The target was the IS204/IS1001/IS1096/IS1165 transposase zinc-finger domain-containing protein from Geobacteraceae.

Target sequence: MGGYTFYSAILGLSSEWRISDVTVDEQTGITELHIKSQGAKIRCCPTCGADVASAGARRARWLHDNHLNIRFLISAVIPVMTCEHCGKVKFPVPWEQSGTELQELEKA

Starting nanobody sequence, numbered sequentially: QVQLQESGGGLVQAGGSLRLSCVASGRIPSNDVTVWFRQAPGKERKFVAAIRRGGTLYAESVKGRFTISRDNAKNTVHLQMNSLKPEDTAVYYCHSGEIGGPEEYWGKGTQVTVSS

Folding the sequences together gives this model.
Amino acid sequence: MGGYTFYSAILGLSSEWRISDVTVDEQTGITELHIKSQGAKIRCCPTCGADVASAGARRARWLHDNHLNIRFLISAVIPVMTCEHCGKVKFPVPWEQSGTELQELEKA
Amino acid sequence: QVQLQESGGGLVQAGGSLRLSCVASGRIPSNDVTVWFRQAPGKERKFVAAIRRGGTLYAESVKGRFTISRDNAKNTVHLQMNSLKPEDTAVYYCHSGEIGGPEEYWGKGTQVTVSS
Repeated sequence: MGGYTFYSAILGLSSEWRISDVTVDEQTGITELHIKSQGAKIRCCPTCGADVASAGARRARWLHDNHLNIRFLISAVIPVMTCEHCGKVKFPVPWEQSGTELQELEKA
Repeated sequence: QVQLQESGGGLVQAGGSLRLSCVASGRIPSNDVTVWFRQAPGKERKFVAAIRRGGTLYAESVKGRFTISRDNAKNTVHLQMNSLKPEDTAVYYCHSGEIGGPEEYWGKGTQVTVSS
């Protein structure tokens, strides 16, 4: 378990995900967690079970809200996967149920 | 510096209860988060519960059985463990960290053993 142990616990991170940095936005005061995958992979489409292939990567940001009344921004580079049956498939992230993905991060 | 000391562990029969305490000494930030982790023999350390001003969070495996609470006057965080099961057997560690900061503090742990 690396540094930032309580952030990792709040997010439910496994060893496949690591917080690489924590910054604070001086304008808003919101803490931003920079997270990278280190070995996280999927082999099957989570919707239908068919094979998936990598189709690049994208940067994404989430606003995380939790029962501790702490708000974080999460920034991560996420693989883009394709399924021969379903088309583009989002790579699952550990914070998916507690985070709201923000639009337009890649165009800023 | 912050120092953390756990207490309240022991041997208890399944279905029983224990109350763990984590006493903090030194300068304690007002926005700190206190977390209980546990580690069974040969297993990875796992999250149990967390408390911060205004909120609590529980691992799914302990919801409804464990309650985390804070006594700010005594700088103490408690973990009330009810309906204990043998799979709750572990060393329980108290952890403290400040929101937005890198500082982390750990206690030495307290053993909880639940017999069937």

All structures and binding outcomes were predictions drawn from modelled interfaces, not measurements.

## Trial 1: G55N+L57D

There was reason to expect that G55N+L57D, in the binder's CDR2, strengthened binding. G55 had only grazed target H67 and L68, whereas N55 rested against L68. D57 retained the contact that L57 had made with L68 and also lay against H67, forming a hydrogen bond to it. A carboxylate suits a histidine partner, but the gain could not be assigned to either mutation alone. The double mutant became the parent.

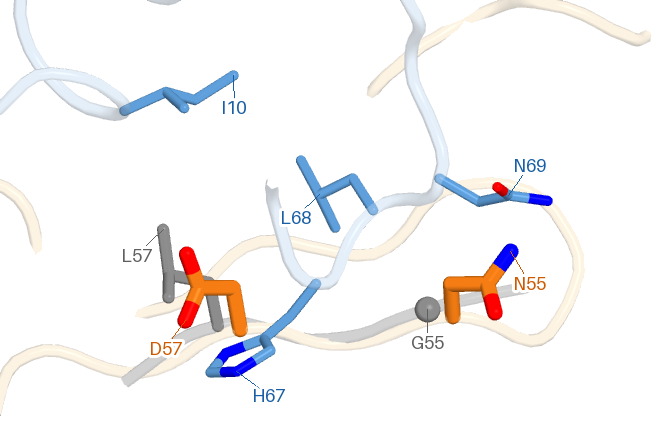
G55N+L57D beside target H67, L68 and N69, with old side chains in gray, new ones in orange and target residues in blue. In every panel, a dashed line is a polar contact in that particular model; the discussion ignores those that don't recur across predictions.

## Trial 2: R52P

Introducing R52P into CDR2 loosened the predicted grip on the target. R52 had hydrogen-bonded to the backbone of target L68 and N69 and leaned on I70; the variant could not be placed reliably. Proline donates no hydrogen bonds and restricts the backbone, either of which might have mattered.

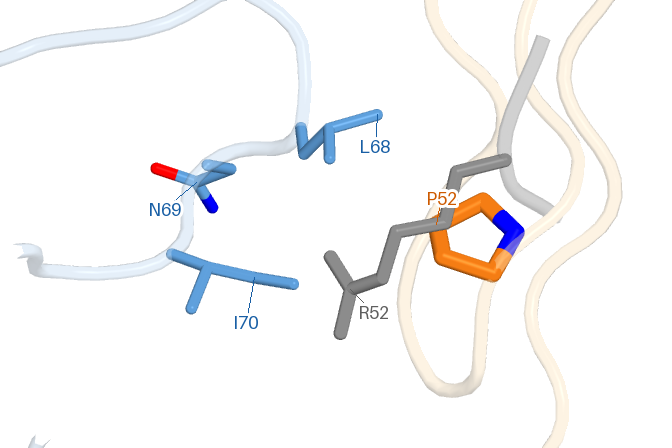
R52P near target L68, N69 and I70.

## Trial 3: D57N

The computed verdict on D57N was reduced binding. The parent's D57 had hydrogen-bonded to target H67, and the variant's binding geometry was uncertain. Because asparagine preserves the size of aspartate but not its charge, the result suggested a preference for the carboxylate itself.

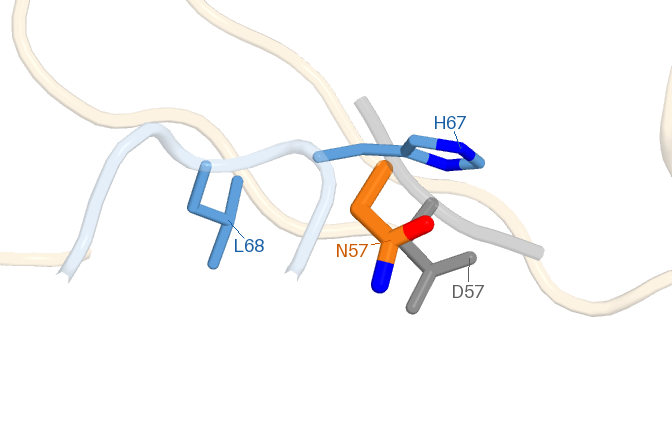
D57N near target H67 and L68.

## Trial 4: I99S

With I99S in CDR3, the binder was predicted to bind less well. I99 had nestled against target F6 and I70, while serine only brushed Y7 and I70. A small polar side chain probably left this hydrophobic surface poorly covered.

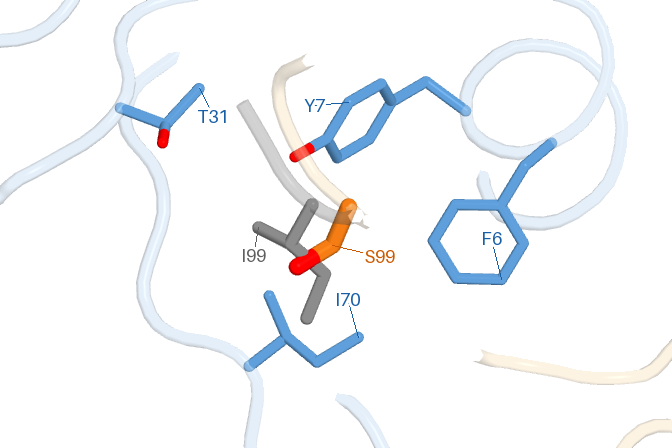
I99S with target F6, Y7, T31 and I70.

## Trial 5: E104T

After E104T, also in CDR3, the binder showed a large loss in predicted affinity relative to the parent. E104 had lain against target G3 and hydrogen-bonded to the backbone of Y4 and T5, at the start of a helix. Exposed backbone amides at such sites favor a carboxylate partner. The variant had no dependable docking arrangement, but threonine presumably lacked the necessary reach, charge or both.

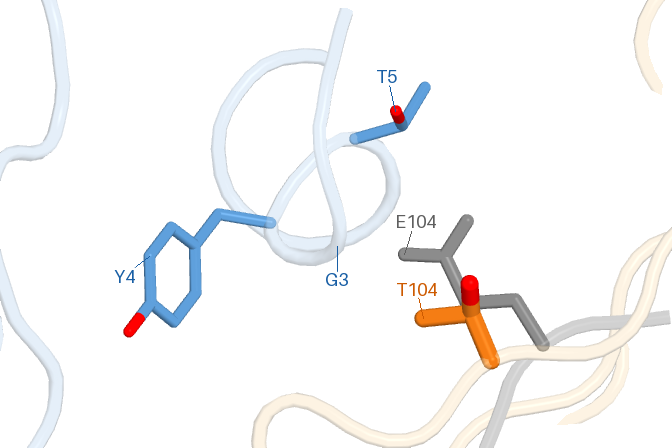
E104T beside target G3, Y4 and T5.

## Trial 6: R52K+I99Y

R52K+I99Y was expected to weaken binding. It altered both the residue bonded to the backbone of target L68 and N69 and the residue covering F6 and I70. Lysine offers different hydrogen-bond geometry from arginine, and tyrosine is bulkier than isoleucine, but the complex was too uncertain to interpret and the two effects could not be separated.

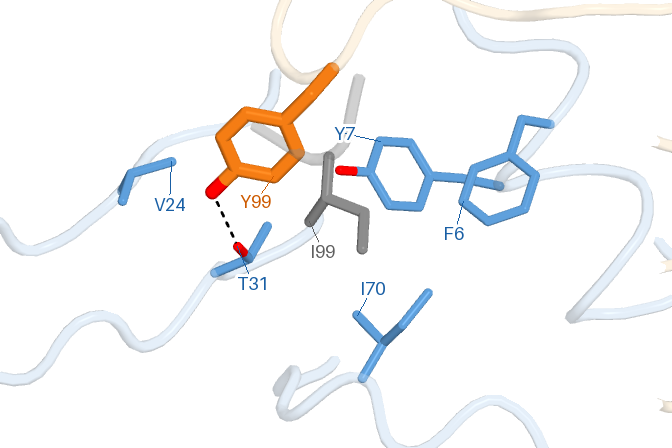
The I99Y mutation with target F6, Y7, V24, T31 and I70.

## Trial 7: A50L

Adding A50L to the parent weakened its modelled hold on the target. The methyl group of A50, in CDR2, had sat against target L68. No reliable placement emerged for the variant, so crowding by the larger leucine remained only a possible explanation.

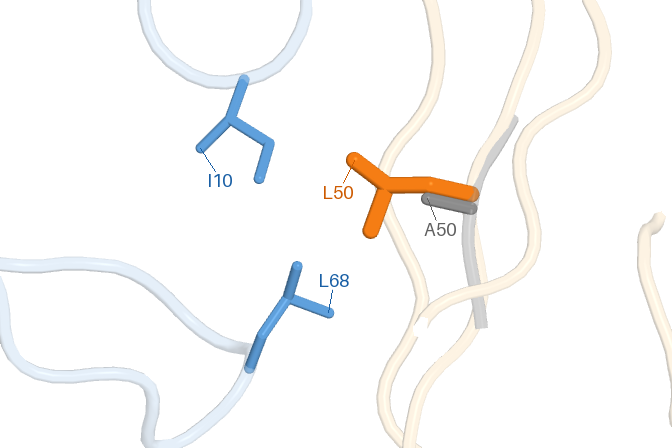
A50L near target I10 and L68.

## Trial 8: D57I

For D57I, the prediction was reduced binding. An isoleucine side chain could in principle contact target L68, as aspartate had, but could not hydrogen-bond to H67. Although the variant's position was unresolved, the outcome again pointed to the value of that polar interaction.

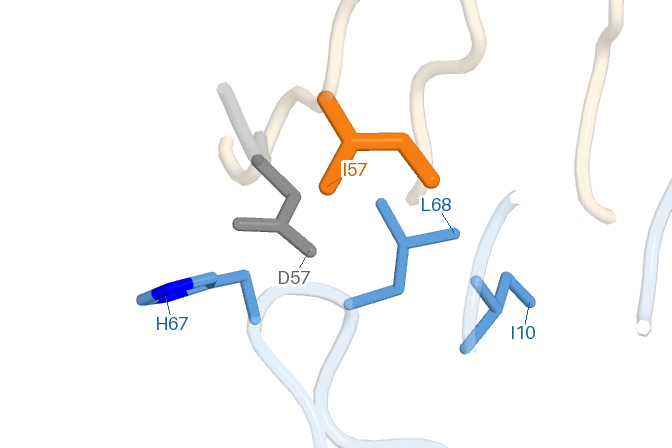
D57I near target I10, H67 and L68.

## Trial 9: D57Y

Carrying D57Y, the binder plausibly bound the target less well, according to the prediction. Tyrosine still lay against target H67 and L68, but the hydrogen bond to H67 was gone. Covering the same residues was apparently no substitute for it.

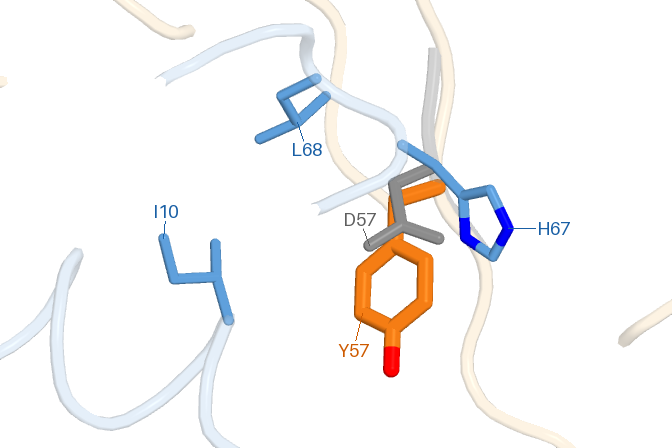
D57Y beside target I10, H67 and L68.

## Trial 10: E104S

After E104S, computed affinity fell far below that of the parent. The variant yielded no trustworthy binding geometry. As with threonine, a short, neutral hydroxyl side chain seemed unable to replace the bonds from glutamate to the backbone of target Y4 and T5.

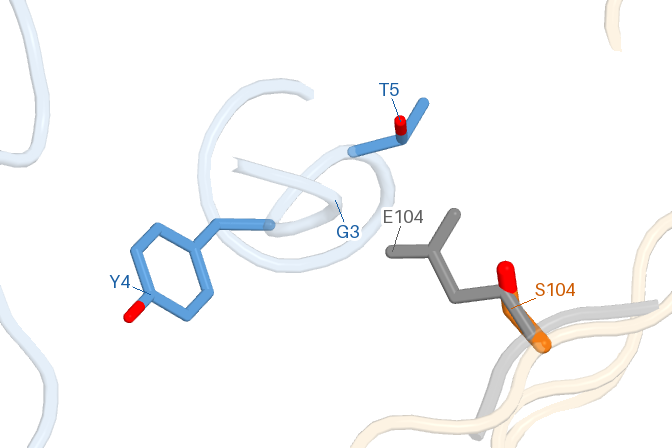
E104S, laid onto the earlier design's pose, with target G3, Y4 and T5.

## Trial 11: R52S

There was reason to expect that R52S left binding about the same. Serine gave up the hydrogen bonds to the backbone of target L68 and N69, making only glancing contact with L68 and I70, and binder I99 lost contact with target F6. However, binder N55 now met target N69 and hydrogen-bonded to it, which may have compensated. Arginine thus appeared dispensable, and the loss with proline more likely reflected backbone restriction. The parent was retained.

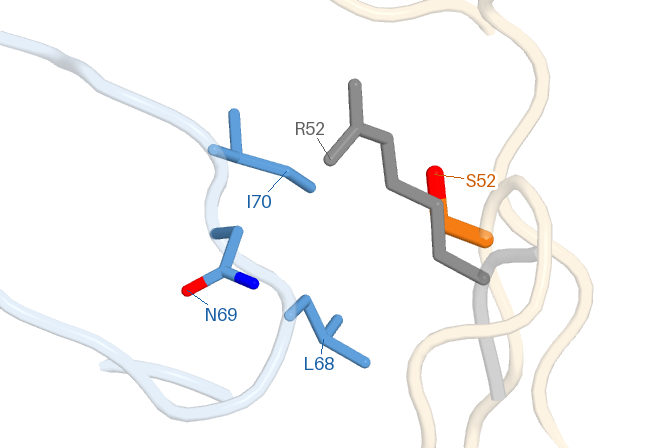
R52S near target L68, N69 and I70.

## Trial 12: A50V

Placing A50V on the parent loosened its predicted grip. The variant could not be positioned with confidence. Together with the leucine result, this suggested that the space beside target L68 accommodated alanine but little additional bulk.

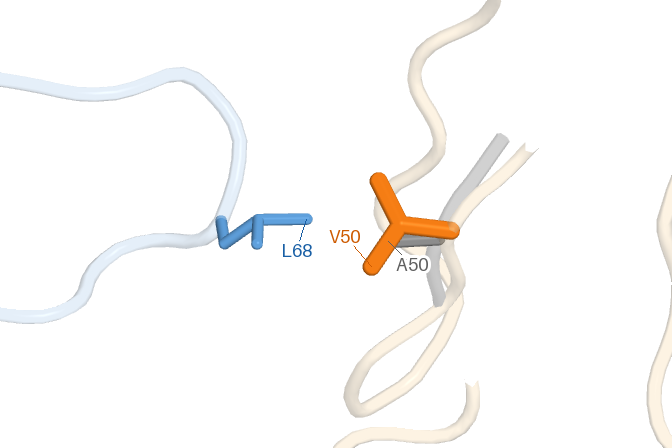
A50V beside target L68.

## Trial 13: D57S

The modelled verdict on D57S was weaker binding. Serine stayed in contact with target L68 but lost both the contact and the hydrogen bond with H67. Its short, uncharged side chain was probably a poorer partner for the histidine.

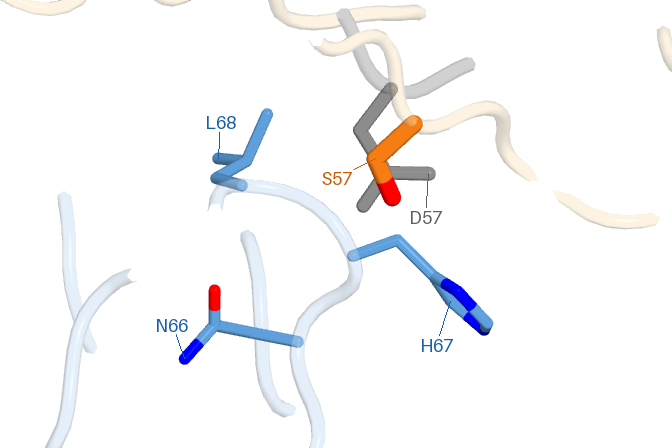
D57S with target N66, H67 and L68.

## Trial 14: I99L

With I99L in place, the binder was predicted to bind better. Leucine kept the contact with target I70 and exchanged F6 for Y7 and the strand residue V24. Binder F47 shifted from target A9 to F6, binder A50 also reached F6, and binder N55 met target N69, while binder R52 lost its hydrogen bonds to the target backbone. Branching farther from the main chain may have let leucine fit this hydrophobic patch better, although the changes extended well beyond it. This variant became the parent.

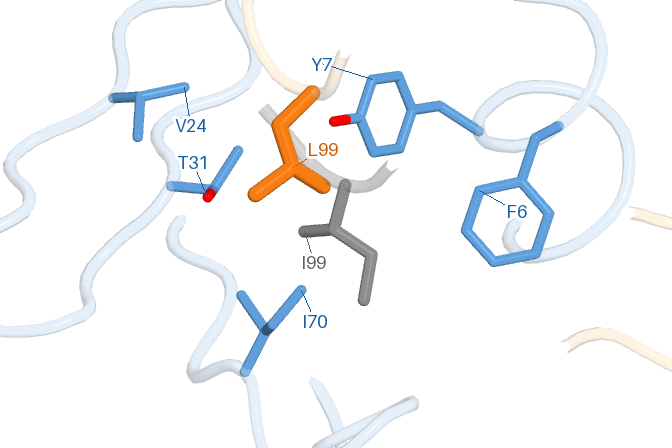
I99L with target F6, Y7, V24, T31 and I70.

## Trial 15: G97F

After G97F, in CDR3, the binder showed a gain in predicted affinity over the parent. Glycine had made no consistent contact, whereas phenylalanine settled against target F6 and Y7. Burial of these aromatic surfaces probably outweighed the accompanying loss of contact between binder V33 and target F6. The mutation was carried forward.

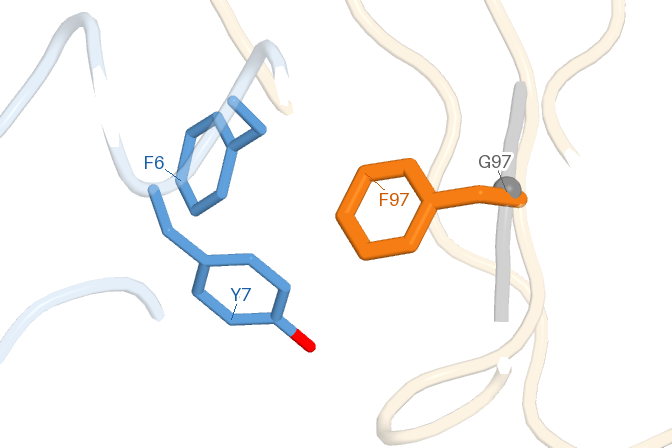
G97F beside target F6 and Y7.

## Trial 16: D57G

D57G was expected to make binding much weaker. Glycine lost the hydrogen bond to target H67 and scarcely reached H67 or L68. Binder A50 also lost contact with target F6, as did binder L99 with target V24, suggesting that removing the side chain unsettled the wider interface. The parent was kept.

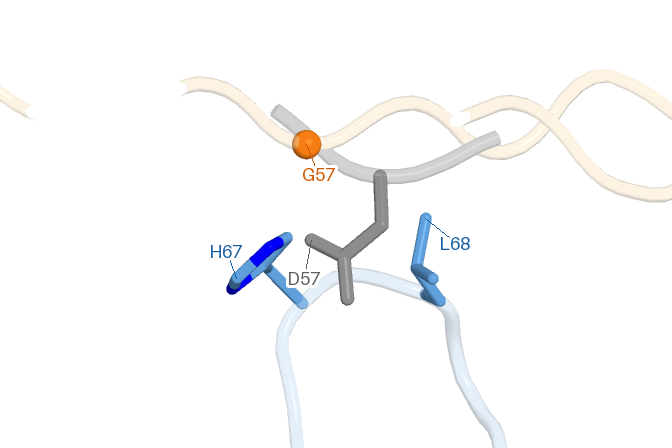
D57G near target H67 and L68.

## The resulting design

The best design carried G55N+L57D+G97F+I99L. It was predicted to bind far better than the starting nanobody, with moderate confidence in the modelled interface.

Final sequence: QVQLQESGGGLVQAGGSLRLSCVASGRIPSNDVTVWFRQAPGKERKFVAAIRRGNTDYAESVKGRFTISRDNAKNTVHLQMNSLKPEDTAVYYCHSFELGGPEEYWGKGTQVTVSS

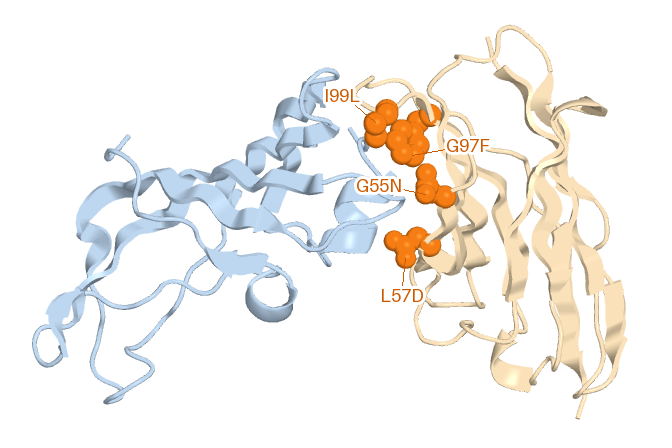
The final complex, with the target in pale blue, the binder in pale orange and side chains differing from the start as orange spheres.

The predictions favored a hydrophobic center flanked by acidic anchors. On one side, binder E104 engaged the backbone of target Y4 and T5 at the start of the helix; on the other, binder D57 hydrogen-bonded to target H67. Between them, the target's F6, Y7, V24 and I70 were best served by an aromatic ring at binder position 97 and leucine at 99, with a small alanine at 50 against target F6 and L68. Binder V35, F37, F47 and W106 contacted the target helix, and the backbone of binder G100 hydrogen-bonded to target Y7, but these positions were never varied. Binder N55 lay along target L68 and N69, although its contribution was not isolated.

Among binder substitutions, the predictions argued most strongly against short hydroxyl side chains at 104 and glycine at 57. They also disfavored every other tested replacement for D57, added bulk at 50, serine at 99 and proline at 52, a position that otherwise tolerated serine.